The nanobody covers a patch of β-sheet on a DUF4312 family protein from Erysipelotrichaceae and reaches a neighboring helix. All structures and outcomes described here are computed predictions, untested in the laboratory.

Target sequence: MEDRELLQEKDYEISIQSSGKSREEVYQNLFKQLRNDIHSHIEGYLVEMHVESMRLVHEEIEKFTKKFLFFFLPVEHTRFTATAVFRVRVVEILKERDN

Starting nanobody: DVQLVESGGGLVQPGGSLRLSCAASGRTSSITWIGWFRQAPGKEREFVVAILKYGGTADAVSLEGRFTISRDNAKNTVYLQINSLRPEDTAVYYCASVNLGNGGIISGPETYDYWGQGTLVTVSS

Predicted starting complex, target first:
Amino acid sequence: MEDRELLQEKDYEISIQSSGKSREEVYQNLFKQLRNDIHSHIEGYLVEMHVESMRLVHEEIEKFTKKFLFFFLPVEHTRFTATAVFRVRVVEILKERDN
Amino acid sequence: DVQLVESGGGLVQPGGSLRLSCAASGRTSSITWIGWFRQAPGKEREFVVAILKYGGTADAVSLEGRFTISRDNAKNTVYLQINSLRPEDTAVYYCASVNLGNGGIISGPETYDYWGQGTLVTVSS
């Protein structure tokens, strides 16, 4: 009987989009979303994840004003939205195959 | 539906350059990412590079930056510039689009909803 290697190392390019009230919050949310979602995006069972790069590929800044009901003073709100591409090296257990 | 048509393939010598085109038609407003993949004989389809429609790019680490993607949104066309061609670059090159959301594994073919027919690039030895 020959031994079988069940671990596989793969590189993934993963696009994540997130929003927040500041750039710092958006960058934190991007990484948080990567960690939360990685299991659903890879083919096998995650053993280890190494983030090799995080590159910002799109950013939008929206400014809008809200008025309070009995105050006529506008309050400016800012929403940052960004898309980043993560280069991730993963060690995973191959799913399956059979059985 | 989105239709993607690749063009620009052909026979080139090692060290040469080639520019591939991917023309998109149909519901092009739903496209978020356009990517290039390639498949050499007997091998699995391999990610090359992708571009976000209104943003930046992602590329495969192993290709050493020899592949550059660009876009002309007015023509709904994406270009792949291939420089310093090597015999191992011989493959059918496919254009593909993502139309469901802005994210996911853009290096994975399963992320892409529509595919072109491919254009053959042959690098003579």

Numbering runs sequentially along each chain, not by an antibody scheme. The binder's CDR3 lies along the target strand bearing E13 and S15, while CDR2 meets the strand bearing R55 and V57. Each variant is compared with the working design, initially the starting nanobody.

## Variant 1: G55S and I105V

Binder G55 in CDR2 grazes target V57 and H58, while I105 in CDR3 rests against target Y12, I14 and H41. With G55S and I105V, the nanobody is a poorer predicted binder. No reliable pose emerges, and either swap could be responsible.

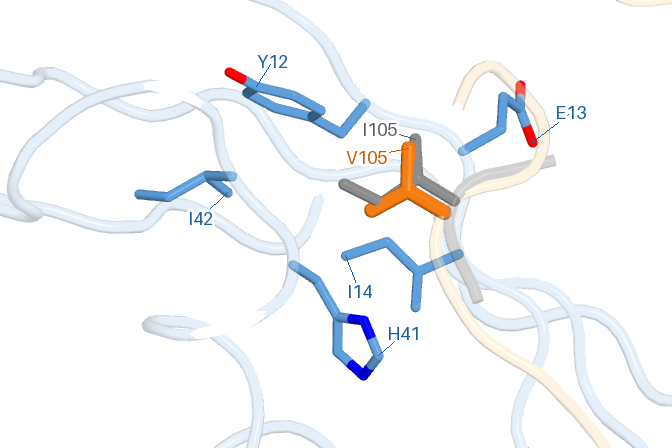
I105V, with the old side chain gray, the new one orange, and target Y12, I14 and H41 blue. Here and below, any dashes link polar atoms that lie close in one sampled model; the text counts only contacts that most of the models share.

## Variant 2: L52I and T57I

In CDR2, L52I alters a leucine touching target H58 and T83, and T57I replaces a threonine whose backbone hydrogen-bonds to target R55. The modelled interface deteriorates. The binder's placement becomes uncertain, so contacts cannot explain why.

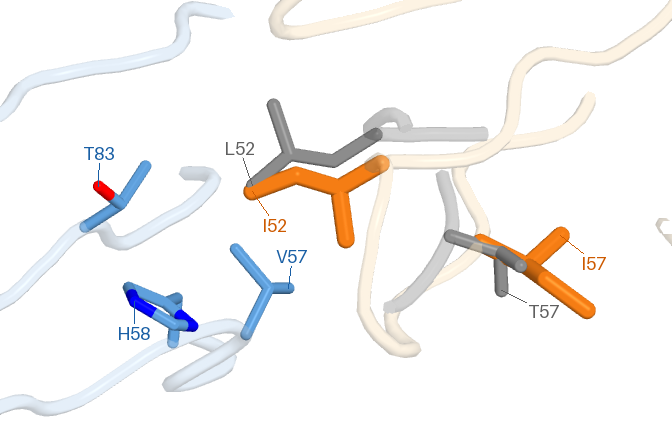
L52I and T57I beside target V57, H58 and T83.

## Variant 3: A58D and D59Y

Binder A58 touches target V85, and its CDR2 neighbor D59 holds target R87 through a salt bridge and a backbone hydrogen bond. Combining A58D with D59Y gives a poorer predicted binder, with no dependable pose. The shifted charge or the added bulk may be at fault.

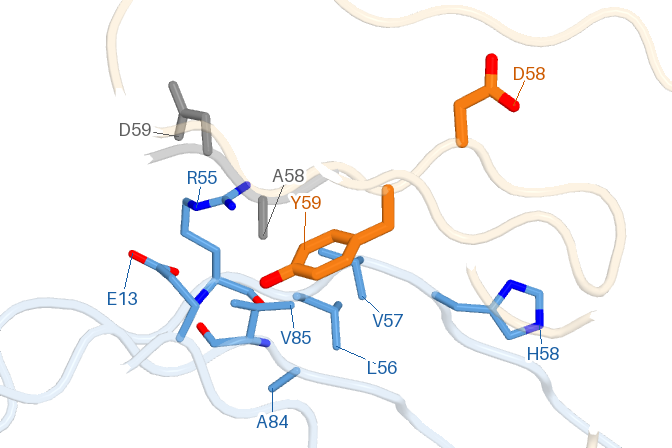
A58D and D59Y laid onto the working design's pose, near target E13, R55 and V85.

## Variant 4: I106N

I106N replaces a CDR3 residue that pairs backbones with target E13 and nestles against E13, S15 and V85. The modelled interface deteriorates sharply, leaving no convincing pose. A polar amide probably suits this sheltered spot badly, since it must shed water to enter.

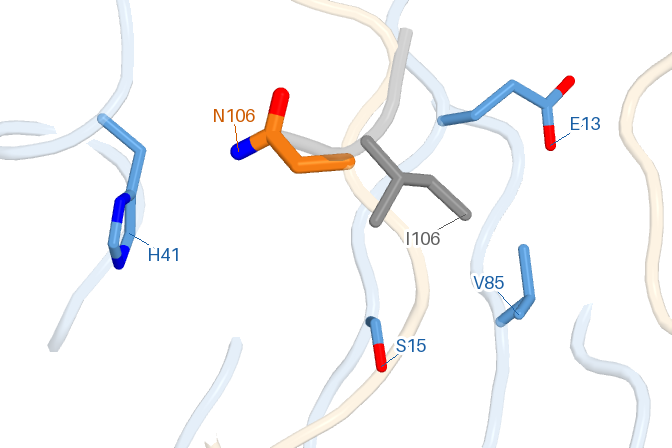
I106N laid onto the working design's pose, among target E13, S15 and V85.

## Variant 5: T57Y

T57Y puts a ring where binder T57 bonds to target R55 through its backbone. Predicted binding is essentially unchanged, and threonine stays. Y57 makes the same bond, which suggests that the side chain matters little here.

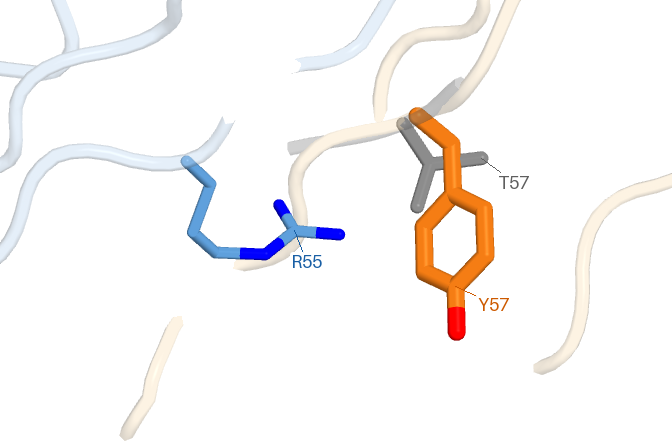
T57Y next to target R55.

## Variant 6: G56M

G56M adds a long side chain to a CDR2 glycine that pairs backbones with target V57. The result is a far poorer predicted binder that cannot be placed reliably. Methionine may be too large where the chains approach so closely.

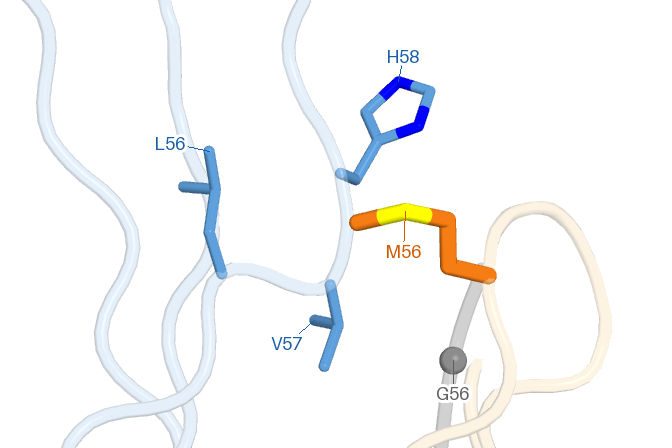
G56M beside target L56, V57 and H58.

## Variant 7: I105L

Binder I105 lies against target Y12, I14 and H41, and I105L moves its branch point. The modelled interface holds steady, and the swap is not kept. Leucine still reaches Y12 and H41, so a similar hydrophobe apparently suffices without touching I14.

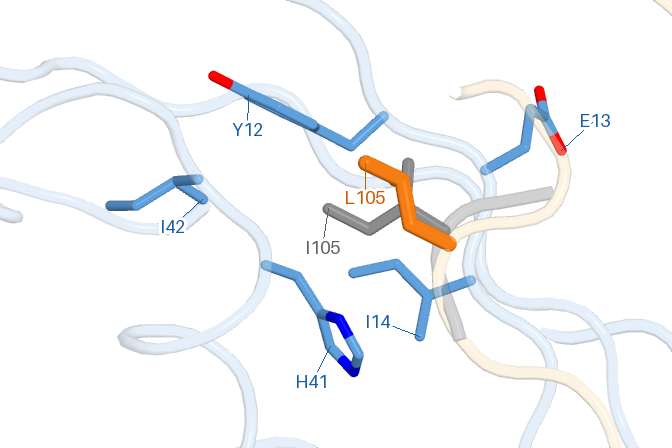
I105L among target Y12, I14 and H41.

## Variant 8: D59Q

D59Q removes the charge from the binder's salt-bridge partner for target R87. Predicted binding stays about level, and aspartate remains. Glutamine loses both links to R87 and only brushes target E13, implying that the salt bridge contributes little.

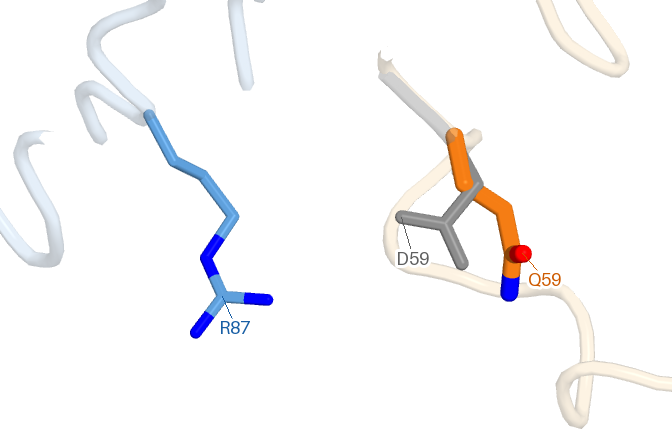
D59Q with target R87.

## Variant 9: S107G

Binder S107 in CDR3 sits against target E13, bonding to its backbone through both main chain and hydroxyl. After S107G, the modelled interface deteriorates badly and the pose is unresolved. Glycine lacks a hydrogen-bonding side chain and may also loosen the loop.

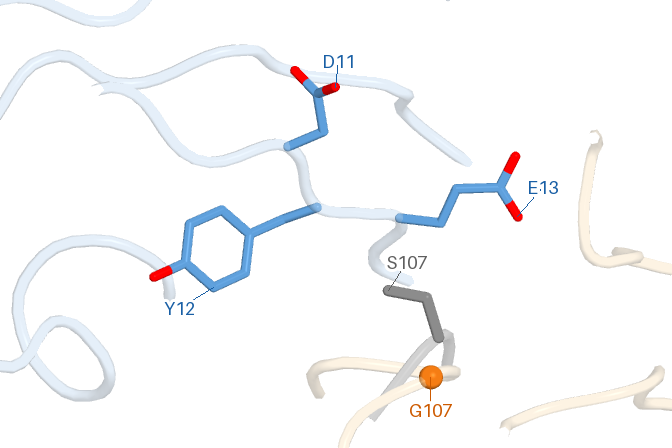
S107G alongside target D11, Y12 and E13.

## Variant 10: G56S

G56S places a small polar side chain where binder G56 pairs backbones with target V57. This is a better predicted binder and becomes the working design.

S56 now leans on V57 without the backbone bond. Binder L52 trades target T83 for V57, binder A58 reaches target E13, and binder I106 leaves target V85. Serine seems small enough to fit, letting CDR2 settle more favorably.

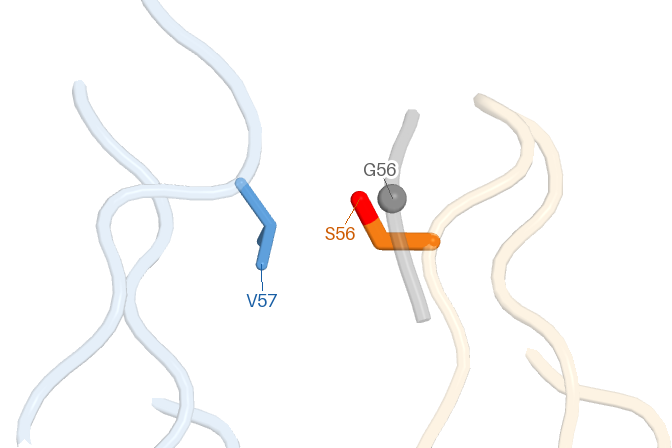
G56S beside target V57.

## Variant 11: S107R

S107R brings a long, charged side chain to a binder position that touches target Y12 and E13 and bonds to the E13 backbone. The variant is a much poorer predicted binder, lacking a credible pose. Arginine is probably too long to reproduce serine's close-range bond.

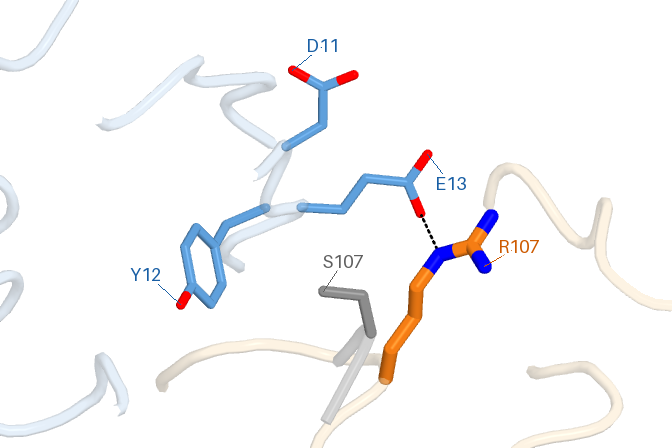
S107R near target D11, Y12 and E13.

## Variant 12: Y54F and G104P

Y54F removes the hydroxyl from a CDR2 tyrosine resting on target H58, while G104P replaces a CDR3 glycine that pairs backbones with target S15. The modelled interface deteriorates severely, and no clear pose remains. Proline lacks a backbone NH and could disrupt strand pairing, but neither swap is tested alone.

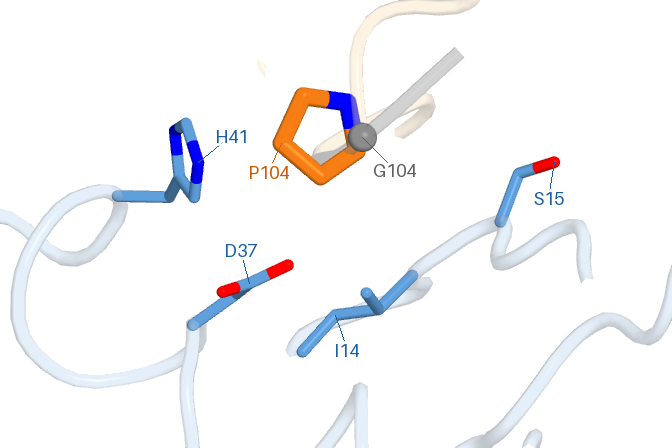
G104P near target I14, S15, D37 and H41.

## Variant 13: W33M

Binder W33 in CDR1 hydrogen-bonds to target S15 and covers S15 and V85. W33M yields a far poorer predicted binder.

Methionine makes no lasting target contact. Binder F47 and L52 lose target E13 and V57 respectively, although binder I106 gains target I14 and V85. The broad, rigid indole likely fills a space that a flexible chain cannot.

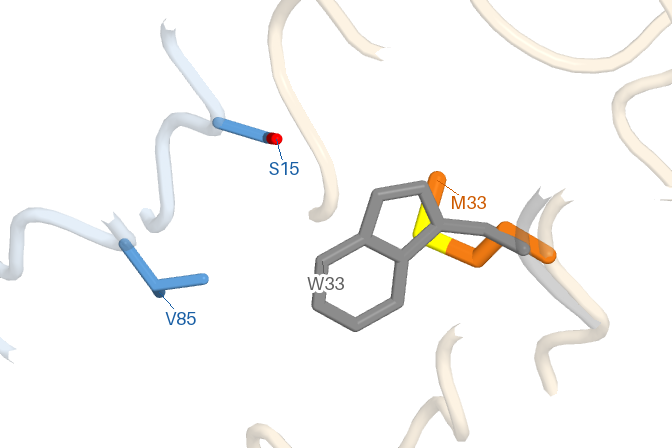
W33M with target S15 and V85.

## Variant 14: Y54R and S56R

Y54R and S56R replace the CDR2 residues lying against target H58 and V57. The modelled interface deteriorates greatly, with no trustworthy placement. Crowding, loss of the ring, or added positive charge near target R55 could each contribute.

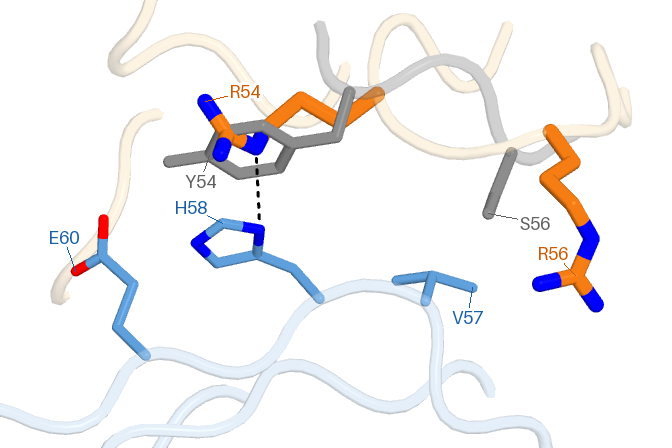
Y54R and S56R near target V57, H58 and E60.

## Variant 15: S107N

S107N substitutes an amide for the binder hydroxyl that bonds to the target's E13 backbone, beside Y12. The modelled interface improves, and the swap joins G56S in the working design.

The main-chain pairing at this position disappears, but asparagine bonds to the backbones of target D11 and E13 while still touching Y12 and E13. That wider reach plausibly explains the gain. Elsewhere, binder I106 regains target V85, binder F47 leaves target E13, and binder W33 loses its bond to target S15 and its contact with V85.

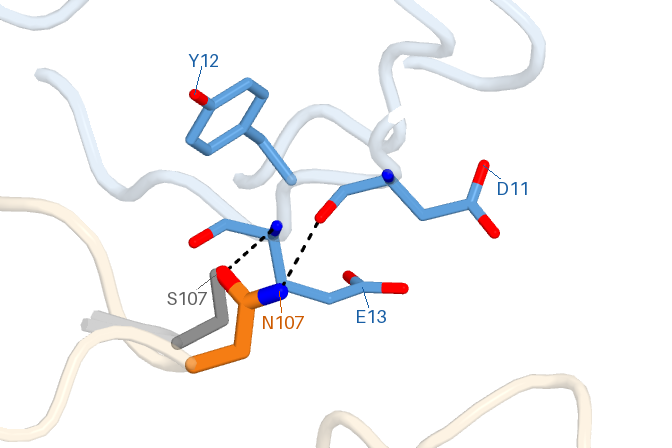
S107N alongside target D11, Y12 and E13.

## Variant 16: A58V

A58V enlarges a binder alanine that now only skims target E13 and R55. Predicted binding hardly moves, so the working design stands.

Valine presses against E13, and binder W33 and L52 pick up target V85 and V57 respectively. However, binder D59 and framework V61 release target R87. The gains and losses may cancel.

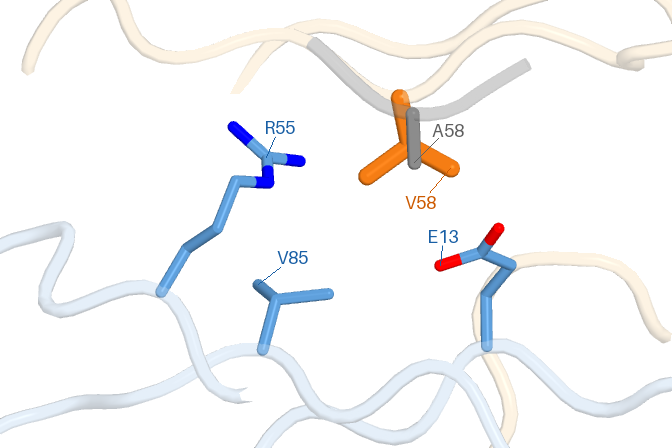
A58V among target E13, R55 and V85.

## Variant 17: A58V and N102I

A58V, beside target E13 and R55, is paired with N102I, which replaces a CDR3 asparagine that touches and hydrogen-bonds to target Q17. Together they make a better predicted binder, and both are kept.

I102 lies against target Q17 and T83, and its backbone bonds to target S15. The other shifts match those of A58V alone. Since that swap makes little difference by itself, nonpolar packing by I102 is the likely source of the gain, though it may need V58.

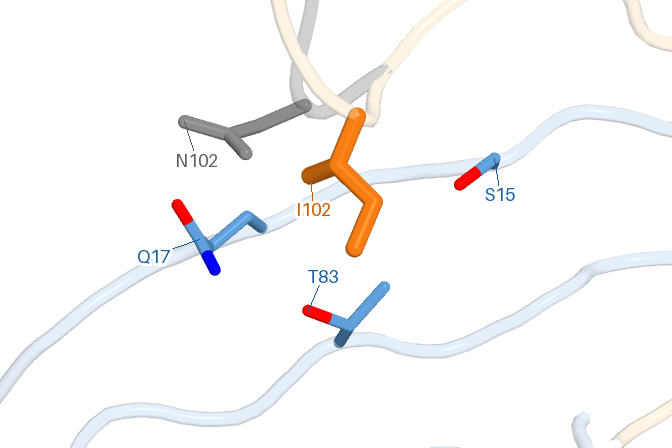
N102I with target S15, Q17 and T83.

## What the predictions favor

The best design carries G56S, A58V, N102I and S107N. It is a far better predicted binder than the starting nanobody, although confidence in its modelled interface is only moderate.

Final nanobody: DVQLVESGGGLVQPGGSLRLSCAASGRTSSITWIGWFRQAPGKEREFVVAILKYGSTVDAVSLEGRFTISRDNAKNTVYLQINSLRPEDTAVYYCASVNLGIGGIINGPETYDYWGQGTLVTVSS

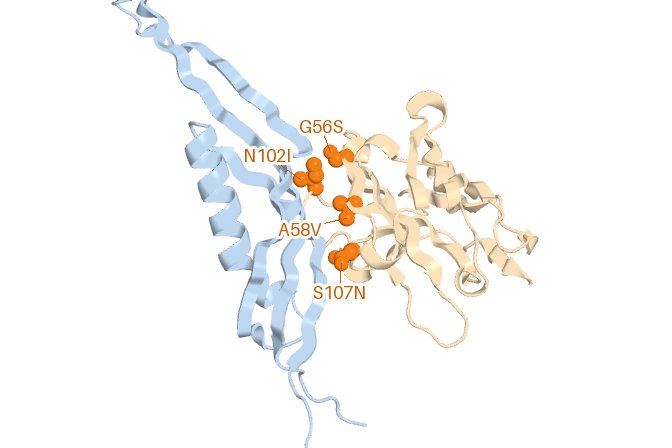
The final complex, with the target pale blue, the binder pale orange and the changed side chains as orange spheres.

The predictions favor a CDR3 that follows the target strand, with binder G104 and I106 pairing backbones with target S15 and E13. Along this loop they prefer hydrophobic side chains: isoleucine at 102 and 106, and isoleucine or leucine at 105. Binder position 107 calls for a short polar group that reaches the target backbone, with asparagine ahead of serine.

Outside CDR3, they favor binder W33 over target S15 and V85, and a small serine at binder 56 against target V57. Binder positions 57, 58 and 59 each tolerate the single swap tried, and the salt bridge to target R87 appears dispensable.

In the binder, the predictions argue against bulk at 56, methionine at 33, asparagine at 106, and glycine or arginine at 107. Proline at 104 is also suspect, though the evidence comes only from a paired swap.